Target, a lipocalin family protein from Nitrospirota: MLKTLTMGVFCLMLGACSSVEPAGQLPTALSVDLSRYSGIWHEIARLPMWGQRNCVRSTAEYRLLDSGKVAVRNACTTSTGEEISIEGVATVVDPEHRAKLNVVFDQWAAKLVALLTSSEQGNYWILRVDPDYRLAIVGTPDRDYLWILARTPSIDEASYQDMVSFTQRLGFQTEHLIRAPVSAD

Starting binder, a nanobody: QVQLQESGGGLVQAGGSLRLSCAASGRVSSIDIMGWFRKAPGKEREFVAAINLSGGKTYYADSVKGRFAFSRDNAKNTVYLQMNSLKPEDTAVYYCVAIIVRSSSAGGPDLEVYWGQGTQVTVSS

The two are predicted to dock like this:
């Protein structure tokens, strides 16, 4: 009786110690073809950010330029139906893999911040892109922000859960994900 | 939630010097960047200088580089702009700015920008 209780408590304590991914270097996609990455992406889900707080639906459009930079256009529809957008330029900071980019938006304050801070690690990390370039996951190196992207406005539940599990294993706070409306007419 | 108070403006002859001060209050521990802009009659507001408070990195407009210099007093939450070799072209209202970076996210700029009320600098020839 006493030995069985002690073993039960010991087994419970052992079961709690293995589930947490160590905080460490955030891995990215091993190789990205930015011409194939170009075009329109729909936001399927994101972690909360203040700049998108009024957005109901969001898209990102990328275009690989002759310079090797990427033109960026982020757009959203607000809850009142207003469409807003912002443009910027992304620069590749990891030329071997092309999975880490630094995005600077076309606003004076964002440009000033970029001049006064390091851009060596970038703020746009492609964590995963599927072989057919139809699904992608983007995050920030501090894991504070995350976007799950697709070529279509919605994806099937199995694909969504696979991407959520992937980001959870990387240490993102997936319980706070904001999912785009599935019934967006 | 950030207030900025400029001081140190005034009238000075060409070749002279002034030191501007900008004292911050409110959420001062959250401020990442402080800087100066100026507005002259008939001209658009233009960037003058800025400092990243985390590492002290500075950036100056070409028109003032070598003549203007930042310093700061962290205990007073104050930055200073030393203005030397002043020219009539430096005549303007000088505005302090503070920037809080909530995130450097690729999803869009997530910045707070606060302005002071300005201080007049007049450089007579």
């Amino acid at each position: 009786m006493l030995k069985t209780l002690t073993m039960g408590v010991f087994c419970l304590m052992l079961g709690a110690c293995s589930s947490v991914e160590p905080a460490g270097q955030l891995p990215t996609a091993l190789s990205v073809d930015l011409s194939r990455y170009s075009g329109i992406w729909h936001e399927i889900a994101r972690l909360p950010m203040w700049g998108q707080r009024n957005c109901v639906r969001s898209t990102a459009e990328y275009r690989l330029l002759d310079s090797g930079k990427v033109a960026v256009r982020n757009a959203c529809t607000t809850s009142t139906g207003e469409e807003i957008s912002i443009e910027g330029v992304a620069t590749v900071v990891d030329p071997e893999h092309r999975a880490k980019l630094n995005v600077v938006f076309d606003q004076w304050a964002a440009k000033l911040v970029a001049l006064l801070t390091s851009s060596e690690q970038g703020n746009y990390w492609i964590l995963r892109v599927d072989p057919d370039y139809r699904l992608a996951i983007v995050g920030t190196p501090d894991r504070d922000y995350l976007w799950i992207l697709a070529r279509t406005p919605s994806i099937d539940e199995a694909s969504y859960q696979d991407m959520v599990s992937f980001t959870q294993r990387l240490g993102f706070q997936t319980e706070h994900l904001i999912r785009a409306p599935v019934s967006a007419d | 939630q950030v207030q900025l108070q400029e001081s140190g403006g005034g009238l000075v002859q060409a070749g002279g010097s002034l030191r501007l001060s900008c004292a911050a209050s409110g959420r001062v521990s959250s401020i990442d960047i402080m800087g100066w802009f100026r507005k002259a009659p008939g001209k658009e507001r233009e960037f003058v200088a800025a400092i990243n408070l985390s590492g002290g990195k500075t950036y100056y407009a070409d028109s003032v580089k070598g003549r203007f210099a930042f310093s700061r007093d962290n205990a007073k939450n104050t930055v200073y702009l030393q203005m030397n070799s002043l020219k009539p072209e430096d005549t303007a209202v000088y505005y302090c700015v503070a920037i809080i970076v909530r995130s450097s996210s690729a999803g869009g700029p997530d910045l707070e920008v606060y302005w002071g009320q300005g201080t007049q600098v007049t450089v007579s020839s």

The nanobody grips a hydrophobic helical stretch, target W108 to L116, while CDR3 reaches toward target M49, W50 and the strands nearby. Both chains are numbered sequentially, without antibody numbering, and residues are the binder's unless marked "target". Every structure and outcome here is a computer prediction, not a measurement. The baseline is the best design so far.

## Mutant 1

Q: S105, in CDR3, lies against target M49 and Y145. How does S105A compare with the baseline on predicted binding?

A: Roughly level, so it is not kept. Alanine meets target W147 instead, while R102 and D110 gain hydrogen bonds. The hydroxyl appears dispensable here.

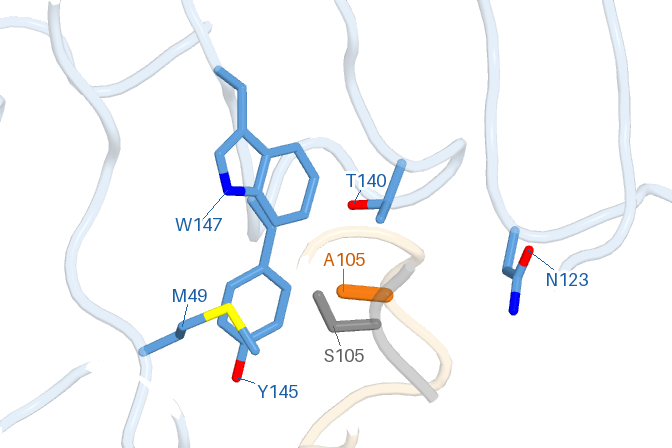
S105A near target M49, Y145 and W147, with the old side chain gray, the new one orange and target residues blue. These views use one predicted model apiece and draw its polar contacts as dashes; some don't hold up in repeat predictions, and the text doesn't count them.

## Mutant 2

Q: Y59 (CDR2) touches target L115, and L111 (CDR3) touches target A109, A110 and V113. Does Y59F/L111V improve or worsen predicted binding?

A: It worsens it. F59 keeps its contact, but V111 only grazes target W50 and A109. Valine may be too short to reach the helix.

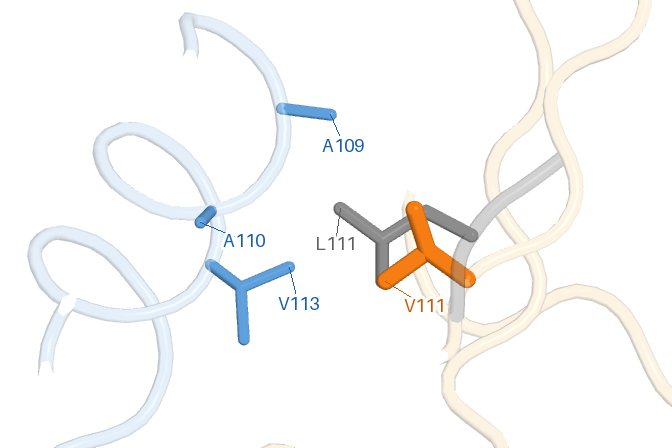
L111V beside target A109, A110 and V113.

## Mutant 3

Q: A106, in CDR3, sits against target V103, N123 and Y124, its backbone hydrogen-bonding to target N74. Would A106P be a stronger or weaker candidate?

A: Stronger, by prediction, and it becomes the baseline. Proline keeps those interactions and adds target T140 and W147. Its ring probably fills more space and may stiffen the loop.

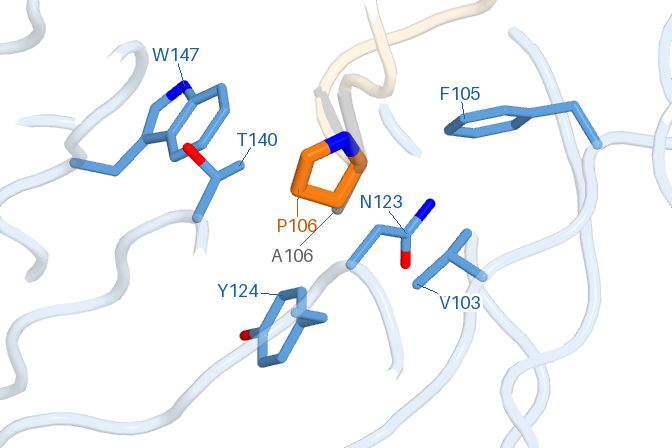
A106P among target V103, N123, Y124, T140 and W147.

## Mutant 4

Q: In CDR3, R102 touches target W50, S104 brushes target N123 and T140, and S105 touches target Y145. Would R102Y/S104F/S105T make a poorer binder?

A: Yes, a poorer one is predicted. F104 reaches target F105, V113 and N123, and T105 target M49 and W147, but Y102 only skims target Y145. S103 and G107 lose hydrogen bonds, so the added bulk may displace the loop.

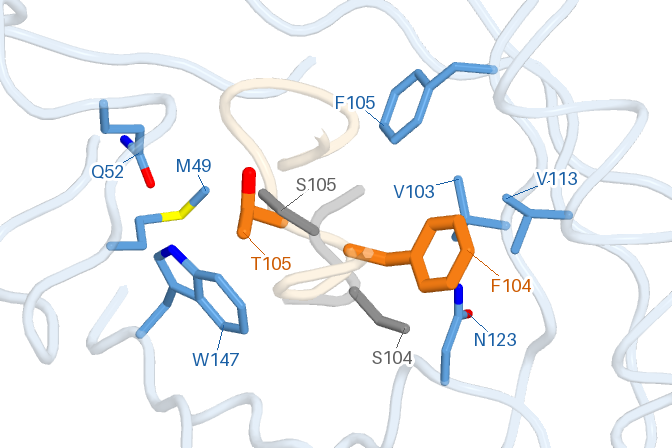
S104F/S105T near target M49, F105, V113 and W147, with the old binder overlaid on the new pose.

## Mutant 5

Q: In CDR2, I51 grazes target L116, and Y59 now touches target L115 and L116. How does I51V/Y59F stack up against the baseline?

A: About level in the model, so the baseline stays. V51 remains peripheral and F59 retains target L115. Y59F seems tolerated, which points to L111V as the likelier liability in mutant 2.

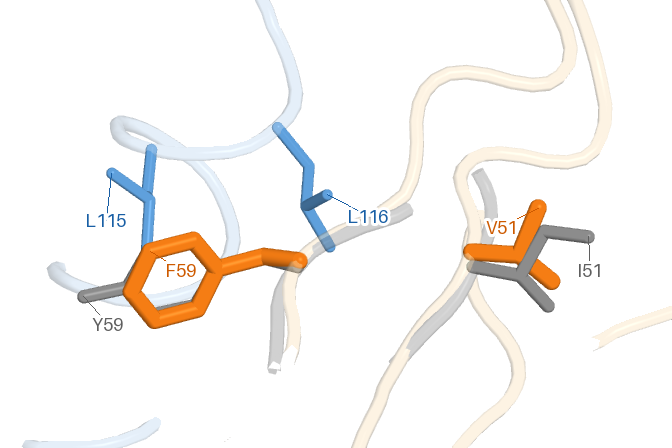
I51V/Y59F beside target L115 and L116.

## Mutant 6

Q: A50 (CDR2) rests on target L112, and R102 on target W50. Does A50T/R102H help or hurt predicted binding?

A: It hurts. Both contacts survive and T50 adds target L116, but S103 and S105 lose their hold on target Y145. That loss may matter, though neither substitution is isolated.

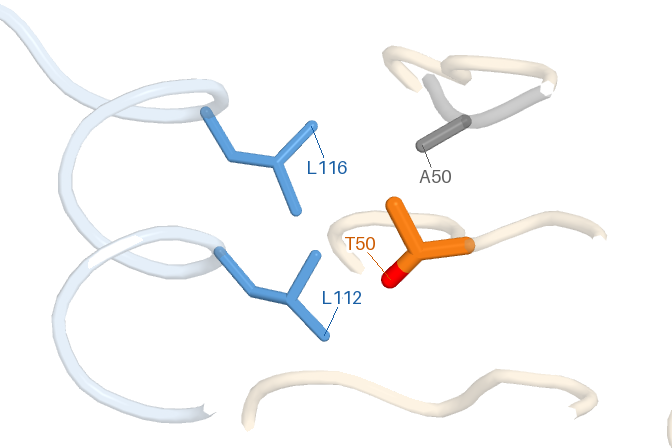
A50T beside target L112 and L116.

## Mutant 7

Q: S104 skims target N123 and T140, S105 touches target Y145, and the binder's V113, late in CDR3, touches target W108. Is S104A/S105A/V113P a stronger or weaker candidate?

A: Much weaker, the model suggests. A104's backbone bonds to target N123, A105 meets target W147, and P113 still touches target W108, while P106 loses target T140. The contacts hardly explain so large a drop; proline might distort the base of CDR3.

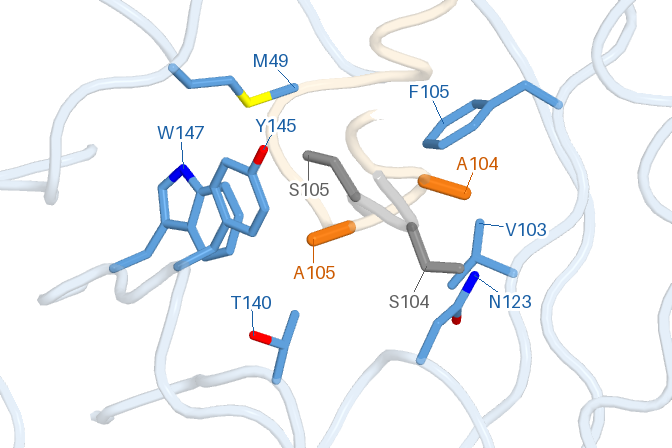
S104A/S105A near target N123, Y145 and W147.

## Mutant 8

Q: In CDR3, G107's backbone bonds to target N74, and G108 barely reaches target M49 and F105. Would G107M/G108K make a poorer binder?

A: No, a better one is predicted, and both substitutions carry forward. M107 keeps the bond and nestles against target Y124, V138 and W147. K108 bonds to the backbone of target G51 and touches target Q52. Filling space the glycines left empty plausibly outweighs the hydrogen bonds lost by S103 and P106.

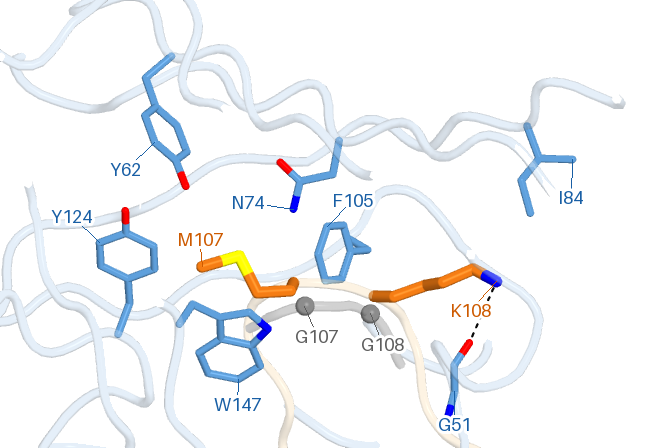
G107M/G108K near target G51, N74, Y124 and W147.

## Mutant 9

Q: N52, in CDR2, hydrogen-bonds to the backbone of target L116. How does N52F compare with the baseline?

A: Far behind it in predicted binding. Phenylalanine lies against target T117 but cannot make that bond. This helix end probably needs a compact hydrogen-bond donor.

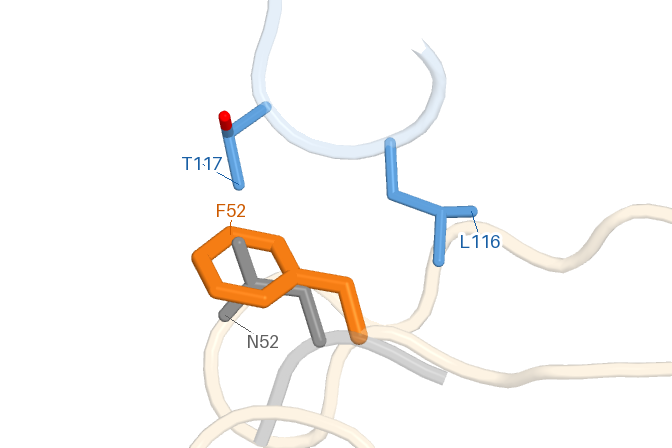
N52F beside target L116 and T117.

## Mutant 10

Q: A50 touches target L112. In CDR3, S103 touches target Y145, and P109 target I86, F105 and Q107. Does A50E/S103A/P109R improve or worsen predicted binding?

A: It worsens it greatly. The model cannot place this mutant reliably, so its contacts are unknown. Putting charges against hydrophobic surfaces is a plausible cause.

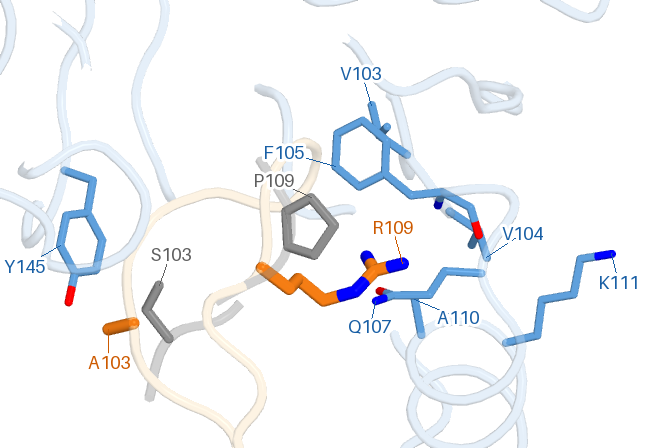
S103A/P109R near target F105, Q107 and Y145, with the mutant overlaid on the earlier pose.

## Mutant 11

Q: K57 (CDR2) touches target L116 and bonds to the backbone of target L115. M107 lies against target Y124, V138 and W147, and P109 against target I86, F105 and Q107. Would K57Y/M107Y/P109M be a stronger or weaker candidate?

A: Weaker, by prediction. Y57 loses the bond, Y107 trades target Y124 and V138 for contacts including target M49 and Q52, and M109 shifts to target A110 and V113. K108 also loses its bond. The larger residues may fit the original niches poorly.

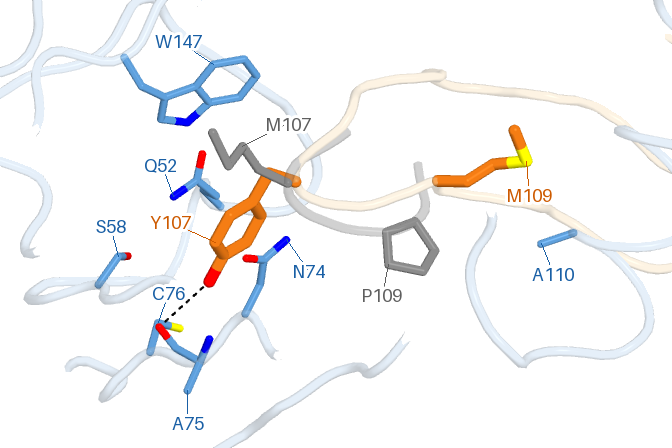
M107Y/P109M near target Q52, N74, A110 and W147.

## Mutant 12

Q: In CDR3, V97 grazes target W108, I99 touches target W108 and A109, and R102 touches target W50. Would V97E/I99L/R102L make a poorer binder?

A: Yes, the model expects so. L99 adds target L112, but L102 has no consistent partner and E97 brings a charge near target W108 and L112. Either could account for the decline.

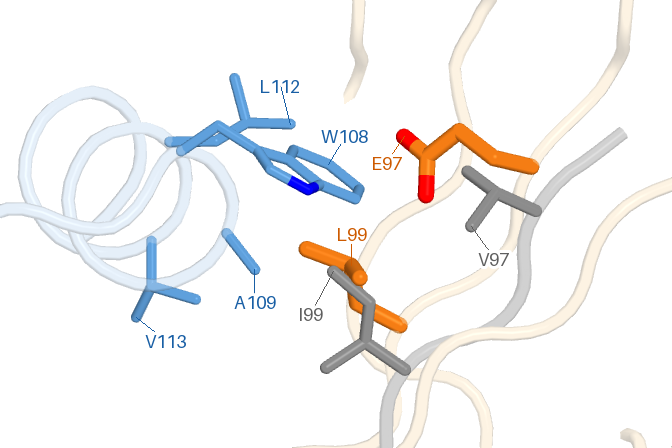
V97E/I99L near target W108, A109 and L112.

## Mutant 13

Q: I33 (CDR1) touches target V113 and L116, K57 touches target L116 and bonds to target L115, and Y59 also touches target L115. How does I33L/K57R/Y59L stack up?

A: Roughly level in predicted binding, and it is not adopted. L33 adds target L112, L59 adds target L116, and R57 loses the bond. Extra hydrophobic contact may offset that loss.

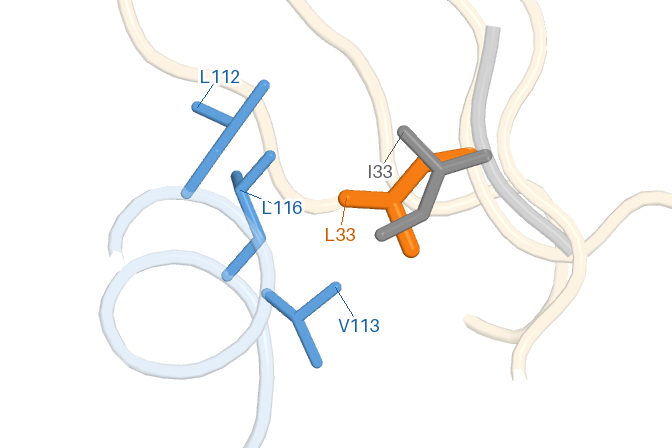
I33L beside target L112, V113 and L116.

## Mutant 14

Q: N52 bonds to the backbone of target L116. In CDR3, D110 touches target M49 and bonds to target G51, while L111 touches target A109 and A110. Does N52D/D110L/L111I help or hurt predicted binding?

A: It hurts. I111 keeps its contacts and L110 meets target W50, but both bonds disappear and R102 and S103 lose contacts. Charged aspartate, like phenylalanine, cannot replace N52 as a donor, which may contribute.

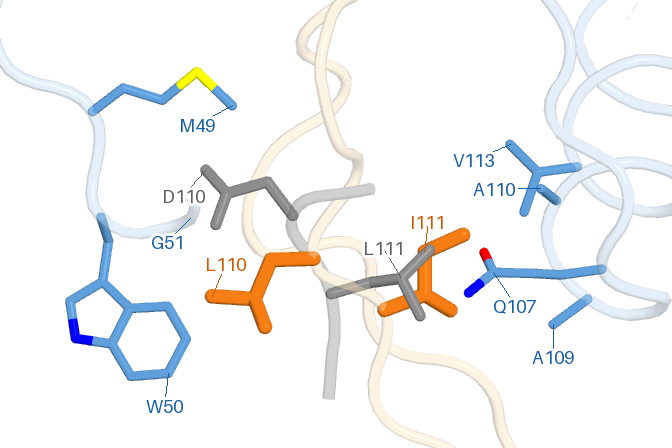
D110L/L111I near target M49, W50, G51 and A109.

## Mutant 15

Q: R102 touches target W50, S103 target Y145, and P109 target I86, F105 and Q107. Would R102Y/S103Q/P109V be a stronger or weaker candidate?

A: Stronger, by prediction, and all three are kept. Y102 holds target W50 and V109 holds target F105. Q103 lies along target M49 to G51, hydrogen-bonding to target Y145 and the backbones of target W50 and G51. Glutamine's longer reach is an attractive explanation, though it is not tested alone.

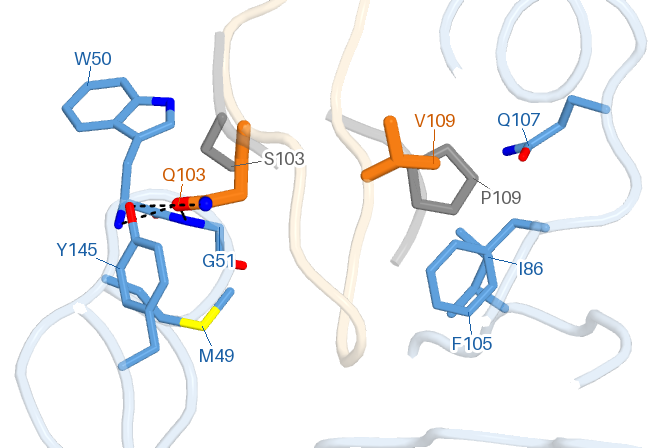
S103Q/P109V near target W50, G51, F105 and Y145, with the old binder overlaid on the new pose.

## What the target wants

The best design, R102Y/S103Q/A106P/G107M/G108K/P109V, has a confidently modelled interface and is predicted to bind far better than the start.

Final sequence: QVQLQESGGGLVQAGGSLRLSCAASGRVSSIDIMGWFRKAPGKEREFVAAINLSGGKTYYADSVKGRFAFSRDNAKNTVYLQMNSLKPEDTAVYYCVAIIVYQSSPMKVDLEVYWGQGTQVTVSS

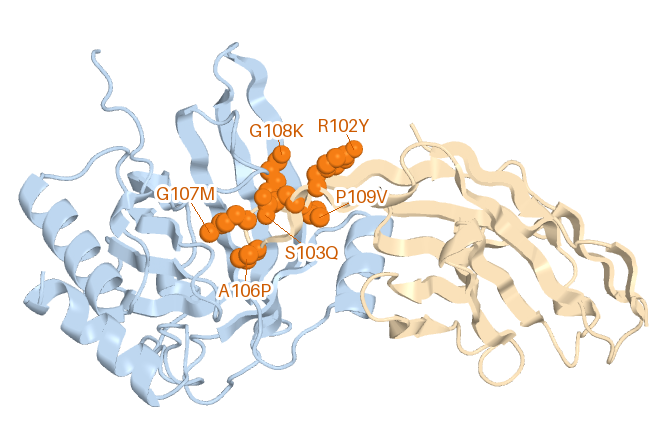
The final complex, target pale blue and binder pale orange, with changed side chains as orange spheres.

The predictions favor hydrophobic cover for the target helix: F37, I99, V113 and W115 on target W108, F47 and a small A50 on target L112, and I33, Y59 and V101 along target V113 to L116. They also favor asparagine at 52, donating to the backbone of target L116, and leucine at 111.

The predicted gains all come from CDR3. Proline at 106, the only gain isolated, and flexible methionine at 107 fit against target Y124 and W147. Long polar residues at 103 and 108 reach the backbone around target G51, while tyrosine at 102 meets target W50 and compact, nonpolar valine at 109 meets target F105.

The clearest thing to avoid is an aromatic ring in place of N52. With less certainty, since they come in combinations, the predictions disfavor charges at 50, 97 and 109, bulky rings at 104 and 107, valine at 111 and proline at 113.